Scientist: What is the target, and where does the binder sit?

Colleague: It is a universal stress protein from Enterococcus. A 74-residue minibinder pairs its first strand with the target's last strand and lays its first helix against the target's N-terminus. The structures and binding effects are all model predictions, so experiments might show something different.

Scientist: Here is the target sequence: MKESYEKILVAVDASEQARHAFQEAIRVARRNQAQLYILMVSDTNHLGTEPYAVDHIIKEAHKASSAVVESLEETIPEDISYTTAMEDGNPKATIVTYAEDQGIDLILMGATGTGTFSRLLLGSTTAYVVNNAPCNVMVVR

And the starting binder: SEVEEIVRFIIKNARGGIMIQKFKSKEEAEAVKELLEKRAPGSEIESKEFNGIYKLFILLNPESIIYTPEDKLQ

Folding the sequences together gives this model.
């Protein structure tokens, strides 16, 4: 039987739910002496086809993504080993594929809601990952 | 036993949210659920099957966890 998680992935964005999931990922990584993988996916599926407008939108999205990741990295204790990745594409498929490719043991994602599972509000990406992940998933509120 | 080790592992790691844990069999999942209900009274634990994969959705009540001496070795 597995004694501990070795590779922990947290999928992040600018939301408070993602920030809560990120802080829990740090705690789990410390308890397990695990490598922390931090993934941010910029959803580019809905961009138009006009080159000038698309280029500006992508540049602003990357700037915003970098700021979020930098803000989160500032909170990581020095005893946590981590790797950061920023990807463009479909968040649903990218998170699952990244977890498969890196051999992730646990995925952490954010959600809203309280009480029982029936009151939990999963976004479409989180619901997809819960159903399709190659490993255990923790949903943090 | 293997079930006890799995439960110990869950108690170590799942206190911060809802853990969706995958199991090899329905029998293993139900045995783990039963022991978790004893070790963490008041926790919400639901078993689900999806495409032949057995899962427990586990929301531990951290205030109710009954720790054993073995839990301190982790």
């Amino acid at each position: 039987m597995k004694e501990s998680y070795e590779k922990i992935l947290v999928a992040v964005d600018a939301s408070e739910q993602a920030r809560h999931a990120f802080q829990e990922a740090i705690r789990v990584a410390r308890r397990n002496q695990a490598q922390l993988y931090i993934l941010m996916v910029s959803d580019t599926n809905h961009l138009g086809t006009e080159p000038y407008a698309v280029d500006h939108i992508i540049k602003e999205a990357h700037k915003a993504s970098s700021a979020v990741v930098e803000s989160l990295e500032e909170t990581i204790p020095e005893d946590i080993s981590y790797t950061t990745a920023m990807e463009d594409g479909n968040p649903k498929a990218t998170i699952v594929t990244y977890a498969e490719d890196q051999g992730i043991d646990l995925i952490l994602m954010g959600a809203t809601g309280t009480g029982t599972f029936s009151r939990l509000l999963l976004g479409s990406t989180t619901a997809y990952v819960v159903n399709n992940a190659p490993c255990n998933v923790m949903v943090v509120r | 036993s293997e079930v006890e080790e799995i439960v110990r592992f869950i108690i170590k790691n799942a206190r911060g949210g809802i853990m969706i844990q995958k199991f090899k069999s329905k029998e293993e999942a139900e045995a783990v659920k039963e022991l978790l209900e004893k070790r963490a009274p008041g926790s919400e634990i639901e078993s689900k099957e999806f495409n032949g994969i057995y899962k427990l959705f586990i929301l531990l009540n951290p205030e109710s966890i009954i720790y054993t001496p073995e839990d301190k070795l982790q």

What happens with Lys55Phe + Phe57Glu + Leu59Tyr, on the binder's third strand?

Colleague: Lys55 hydrogen-bonds to the backbone of target Val130, Phe57 rests on target Phe117 and Val130, and Leu59 also meets Phe117. The variant is predicted to bind worse. Glu57 and Tyr59 still reach Phe117, but position 55 loses its hydrogen bond and position 57 leaves Val130. A carboxylate may suit this greasy patch poorly, though no swap is isolated.

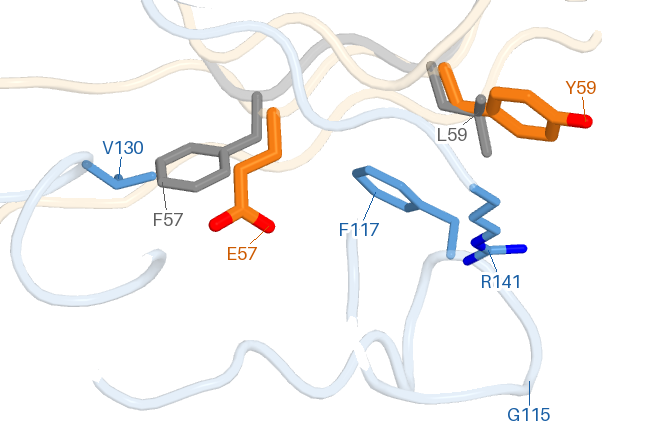
Binder swaps Leu59Tyr + Phe57Glu, with old side chains gray, new ones orange, and target residues, including Phe117 and Val130, blue. Dashes in these pictures mark polar contacts in a single prediction; the discussion ignores those that don't recur across predictions.

Scientist: What about Arg15Pro + Ile58Val + Leu59Glu?

Colleague: Binder Arg15, in a loop, lies near the like charge of target Arg31. Ile58 grazes target Phe117, which Leu59 leans on. This variant is inferior by the score. Glu59 gains a salt bridge to target Arg141, but binder Lys22 loses its backbone hydrogen bond to target Asn136. Such losses may outweigh the improved charge pairing.

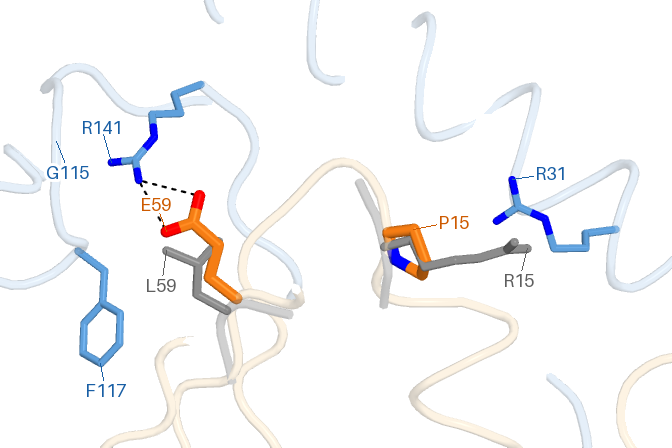
Leu59Glu + Arg15Pro, with target Arg31, Phe117 and Arg141.

Scientist: And Ile20Leu?

Colleague: Ile20, on the binder's first strand, sits against target Val130 and pairs backbones with target Val137. The swap is expected to reduce affinity sharply, and the binder can no longer be placed reliably. Isoleucine's beta-branched shape favors strands and may support that pairing.

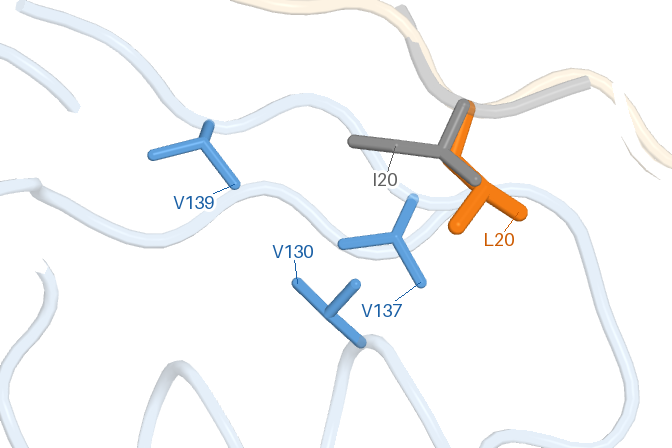
Ile20Leu, with target Val130, Val137 and Val139.

Scientist: Next door, what does Met19Tyr do?

Colleague: Met19 nestles among target Tyr5, Leu106 and Met138. Predicted binding is about unchanged, so the starting design remains the current lead. The new ring touches and hydrogen-bonds to target Tyr5, perhaps offsetting the other lost contacts.

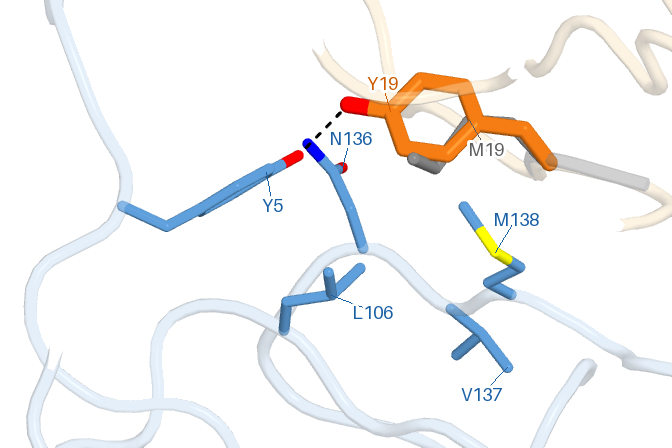
Met19Tyr, with target Tyr5, Leu106 and Met138.

Scientist: How about Gln74Arg?

Colleague: Gln74 ends the binder and has no lasting target contact. The variant is level by the score. Arginine finds no partner either, which probably explains the tie.

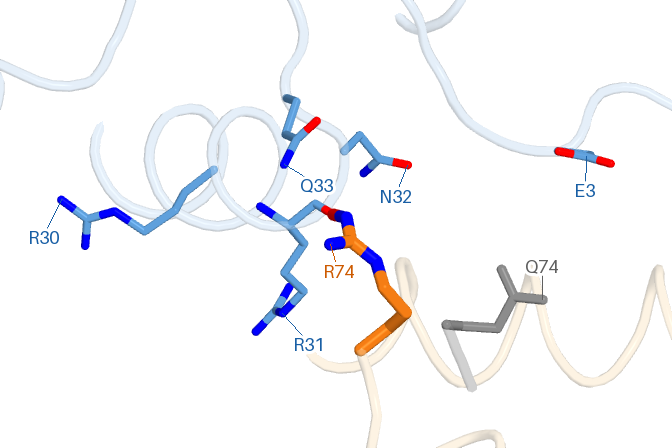
Gln74Arg, with target Glu3, Arg31 and Asn32.

Scientist: What about Gly16His?

Colleague: This loop glycine only brushes target Glu24, Met138 and Val140. The swap is expected to reduce affinity. Histidine meets Glu24 and forms a backbone hydrogen bond with target Arg141, but binder Asn13 and Met19 both come away from target Tyr5. Making room for a side chain may displace its neighbors.

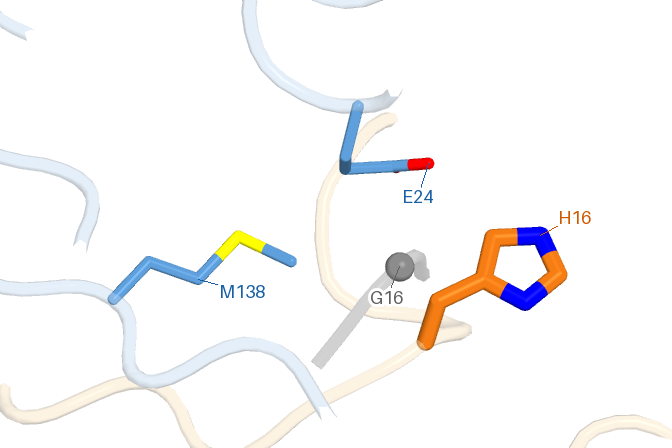
Gly16His, with target Glu24 and Met138.

Scientist: And Leu59Ser?

Colleague: Leu59 lies against target Phe117. Expected affinity stays about the same. Serine gives up that contact and only skims target Arg141, so the leucine appears dispensable.

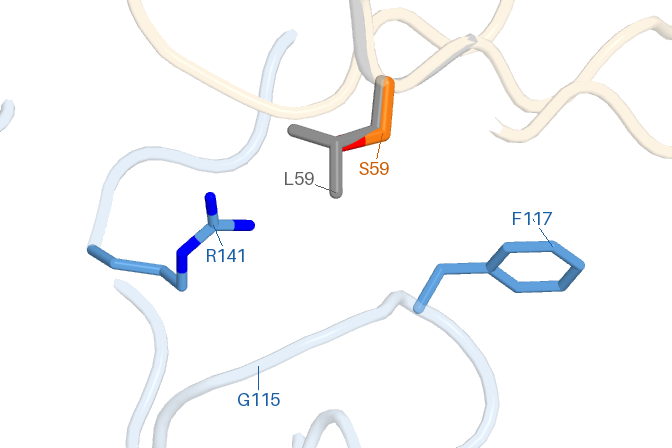
Leu59Ser, with target Phe117 and Arg141.

Scientist: What comes of Arg15Ala + Gln21Glu + Phe57Pro?

Colleague: Arg15 is near target Arg31, Gln21 touches target Asn136, and Phe57 covers target Phe117 and Val130. The variant is predicted to bind far worse, with no dependable arrangement of the complex. Proline lacks a backbone amide hydrogen and could disrupt the binder's sheet, though the other swaps may contribute.

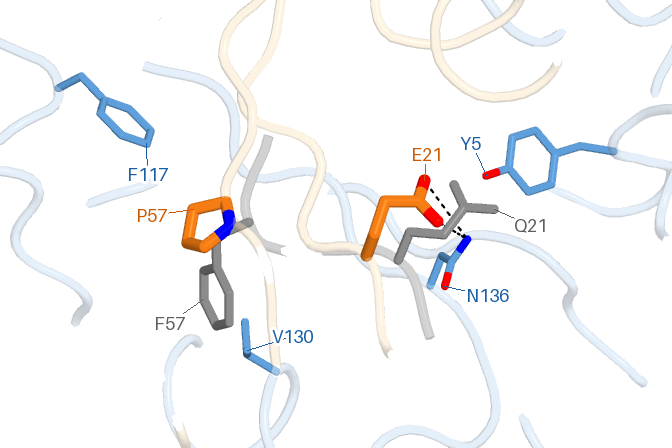
Gln21Glu + Phe57Pro, with target Phe117, Val130 and Asn136.

Scientist: And Glu5Val, in the binder's first helix?

Colleague: Glu5 scarcely reaches target Met1. The swap is expected to enhance affinity, and this variant becomes the current lead. Valine settles against Met1, plausibly because a nonpolar side chain suits methionine. Binder Gln21 also trades packing for a hydrogen bond with target Asn136.

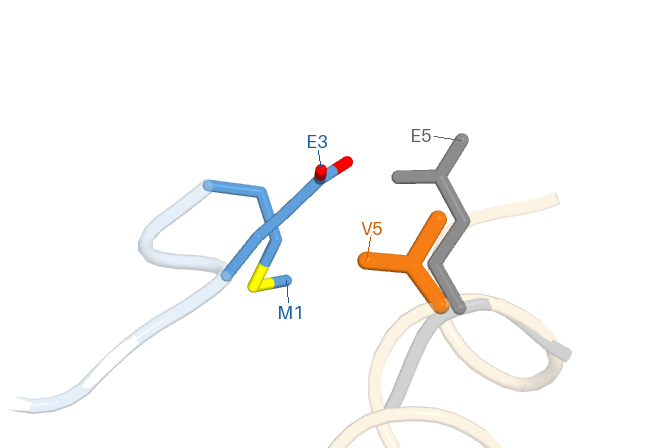
Glu5Val, with target Met1 and Glu3.

Scientist: On that lead, what does Ala29Arg + Lys55Met + Leu73Lys do?

Colleague: Only Lys55 engages the target, at the backbone of Val130. The variant is superior by the score, so all three swaps carry forward. Arg29 and Lys73 make no stable contact, and Met55 only a faint one. However, binder Lys22 now hydrogen-bonds to that backbone and binder Phe50 meets target Asn131, while binder Phe57 leaves Val130. The rearrangement may help, but no single swap can take the credit.

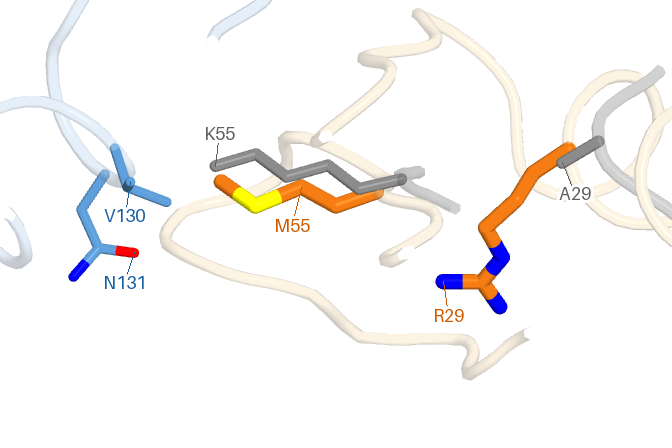
Lys55Met + Ala29Arg, with target Val130 and Asn131.

Scientist: How does Met19Trp + Lys22Tyr + Glu46Phe fare?

Colleague: In the current lead, Met19 touches target Leu106, Lys22 hydrogen-bonds with target Val130, Ala133 and Asn136, and Glu46 meets target Phe117. By the score, the variant is far inferior. All three aromatics find packing, but position 22 keeps only its Val130 hydrogen bond, and binder Gln21 loses its bond to Asn136. Added bulk seems a poor substitute for that polar network.

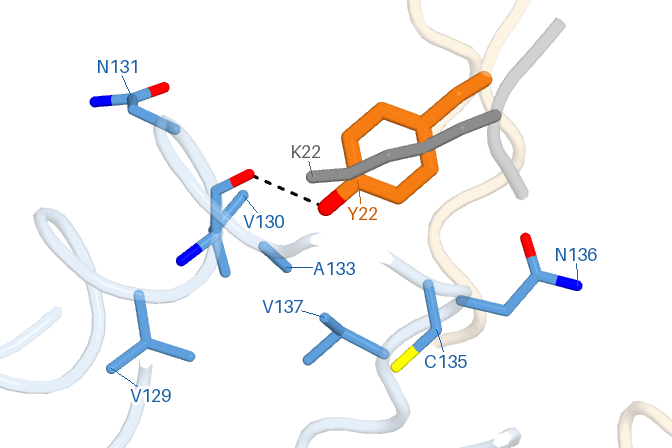
Lys22Tyr, with target Val130, Ala133 and Asn136.

Scientist: What about Ala14Phe?

Colleague: This loop alanine lightly touches target Met138. The variant is predicted to bind much worse. The ring finds no steady partner, and binder Met19 leaves target Leu106, although binder Arg15 gains a salt bridge to target Glu24. The loop probably has to distort to hold so large a residue.

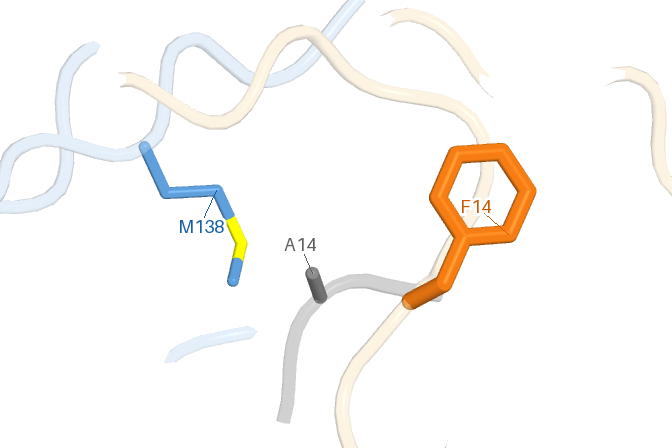
Ala14Phe, with target Met138.

Scientist: And Leu59Lys?

Colleague: Leu59 still rests on target Phe117. Predicted affinity hardly moves, and the current lead stays. Lysine keeps that contact and hydrogen-bonds to the backbone of target Gly115, but approaches the positive target Arg141. Those effects may cancel, or the position may simply be tolerant, as serine suggests.

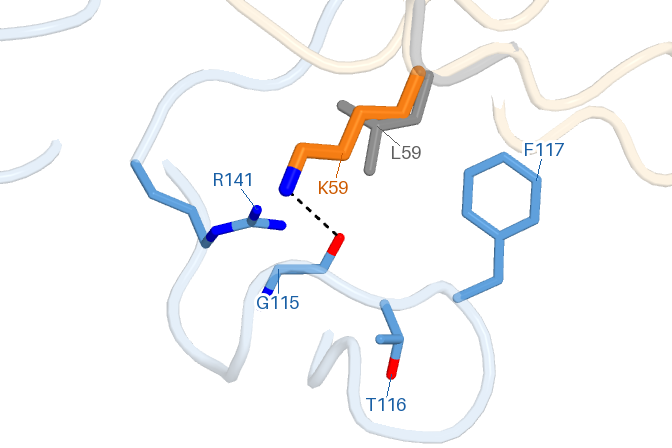
Leu59Lys, with target Gly115, Phe117 and Arg141.

Scientist: What does Glu28Leu do?

Colleague: Glu28, in the binder's second helix, has no regular contact with the target. The score shows a tie, presumably because leucine stays out of the interface too.

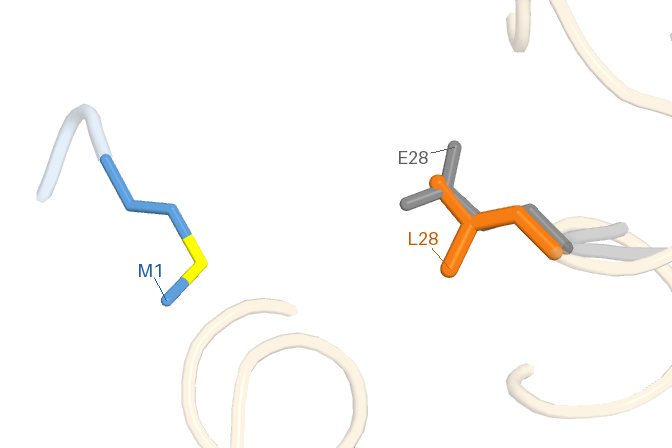
Glu28Leu, with target Met1.

Scientist: How about Glu2Asp + Phe9Tyr + Ile20Asn?

Colleague: Glu2 grazes target Met1, Phe9 lies along target Glu3, Ser4 and Tyr5, and Ile20 contacts target Val130 and Val137. Together the swaps are expected to reduce affinity. Asp2 makes no steady contact and Tyr9 loses Tyr5, while Asn20 keeps both packing and backbone pairing. A polar amide between valines may be costly, but the contacts don't explain why leucine alone is more disruptive.

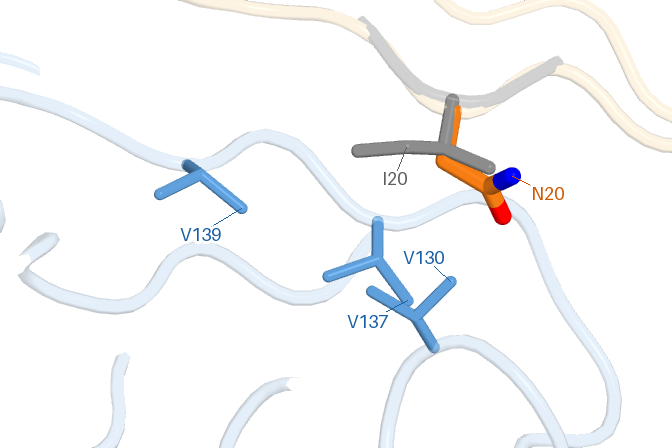
Ile20Asn, with target Val130, Val137 and Val139.

Scientist: And Asn13Asp?

Colleague: Asn13, in the first helix, touches target Tyr5 and hydrogen-bonds to target Asn32. The variant is predicted to bind about equally well and is not kept. Aspartate preserves both contacts and adds a salt bridge to target Arg31, whose benefit may be spent on shedding water from the charges.

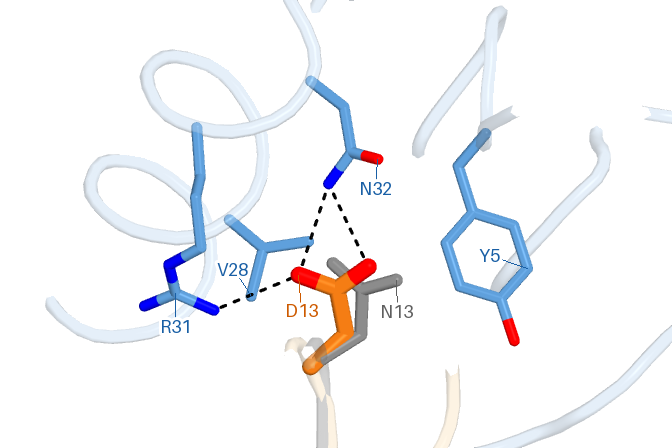
Asn13Asp, with target Tyr5, Arg31 and Asn32.

Scientist: What happens with Phe9Tyr + Asn13Val + Ile18Ser?

Colleague: Phe9 and Asn13 both meet target Tyr5, and Asn13 bonds to target Asn32. Ile18 sits against target Phe117 and Leu120 and pairs backbones with target Val139. This combination is expected to reduce affinity greatly, and no trustworthy binding geometry emerges. Removing both a hydrophobic anchor and a hydrogen-bonding side chain could be responsible.

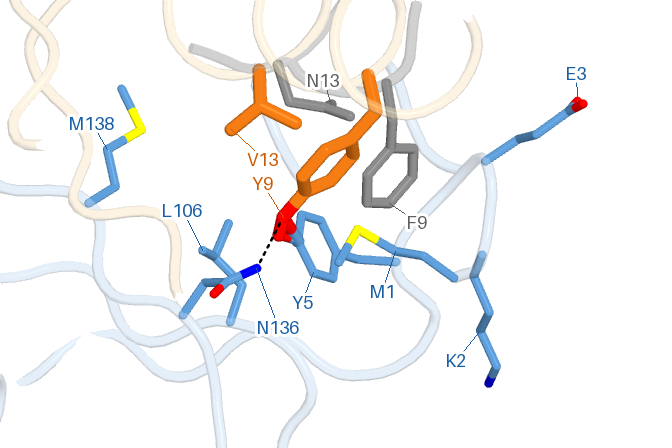
Asn13Val + Phe9Tyr, with target Glu3, Tyr5 and Met138.

Scientist: And Phe9Met?

Colleague: Phe9 spans target Glu3, Ser4 and Tyr5. The variant is predicted to bind better and becomes the current lead. Methionine keeps those contacts, while binder Val5 gains target Glu3 and binder Asn13 gains target Val28. A flexible chain may let the helix settle better than an aromatic ring does.

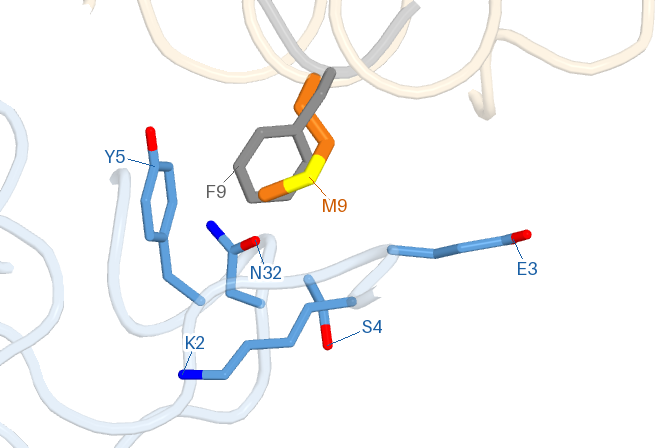
Phe9Met, with target Glu3, Ser4 and Tyr5.

Scientist: Which design comes out best overall?

Colleague: The one carrying Glu5Val + Phe9Met + Ala29Arg + Lys55Met + Leu73Lys. It is predicted to bind far better than the start, with a confidently modelled interface. Its sequence is: SEVEVIVRMIIKNARGGIMIQKFKSKEEREAVKELLEKRAPGSEIESKEFNGIYMLFILLNPESIIYTPEDKKQ

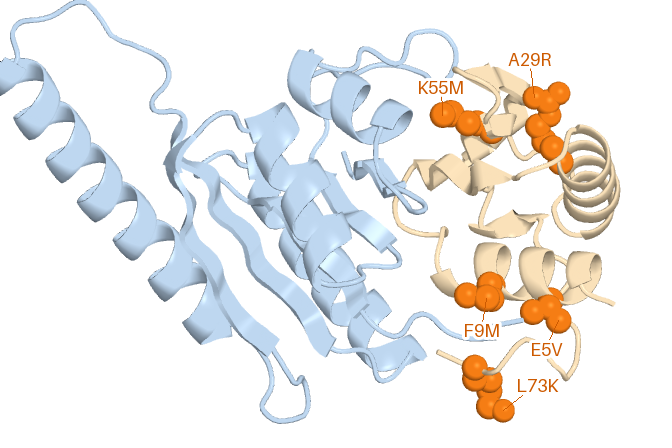
The final complex, with the target pale blue, the binder pale orange, and side chains that differ from the start as orange spheres.

Scientist: So what does this target want from a binder?

Colleague: The predictions favor a paired strand with binder Ile18 and Ile20 against the target's hydrophobic Phe117, Leu120 and Val130, supported by binder Phe57. Binder Gln21 and Lys22 supply hydrogen bonds around target Asn136. On the helix, they favor nonpolar Val5 and flexible Met9 along the target's N-terminus, and asparagine or aspartate at 13 to reach target Asn32. Binder position 19 accepts methionine or tyrosine, and 59 accepts leucine, serine or lysine.

They disfavor bulk at binder loop positions 14 and 16, and even a conservative replacement of Ile20. Less certainly, since the swaps come in groups, they disfavor serine at 18, tyrosine at 22, and glutamate or proline at 57. A new salt bridge is no guarantee of better predicted binding, especially when existing contacts give way.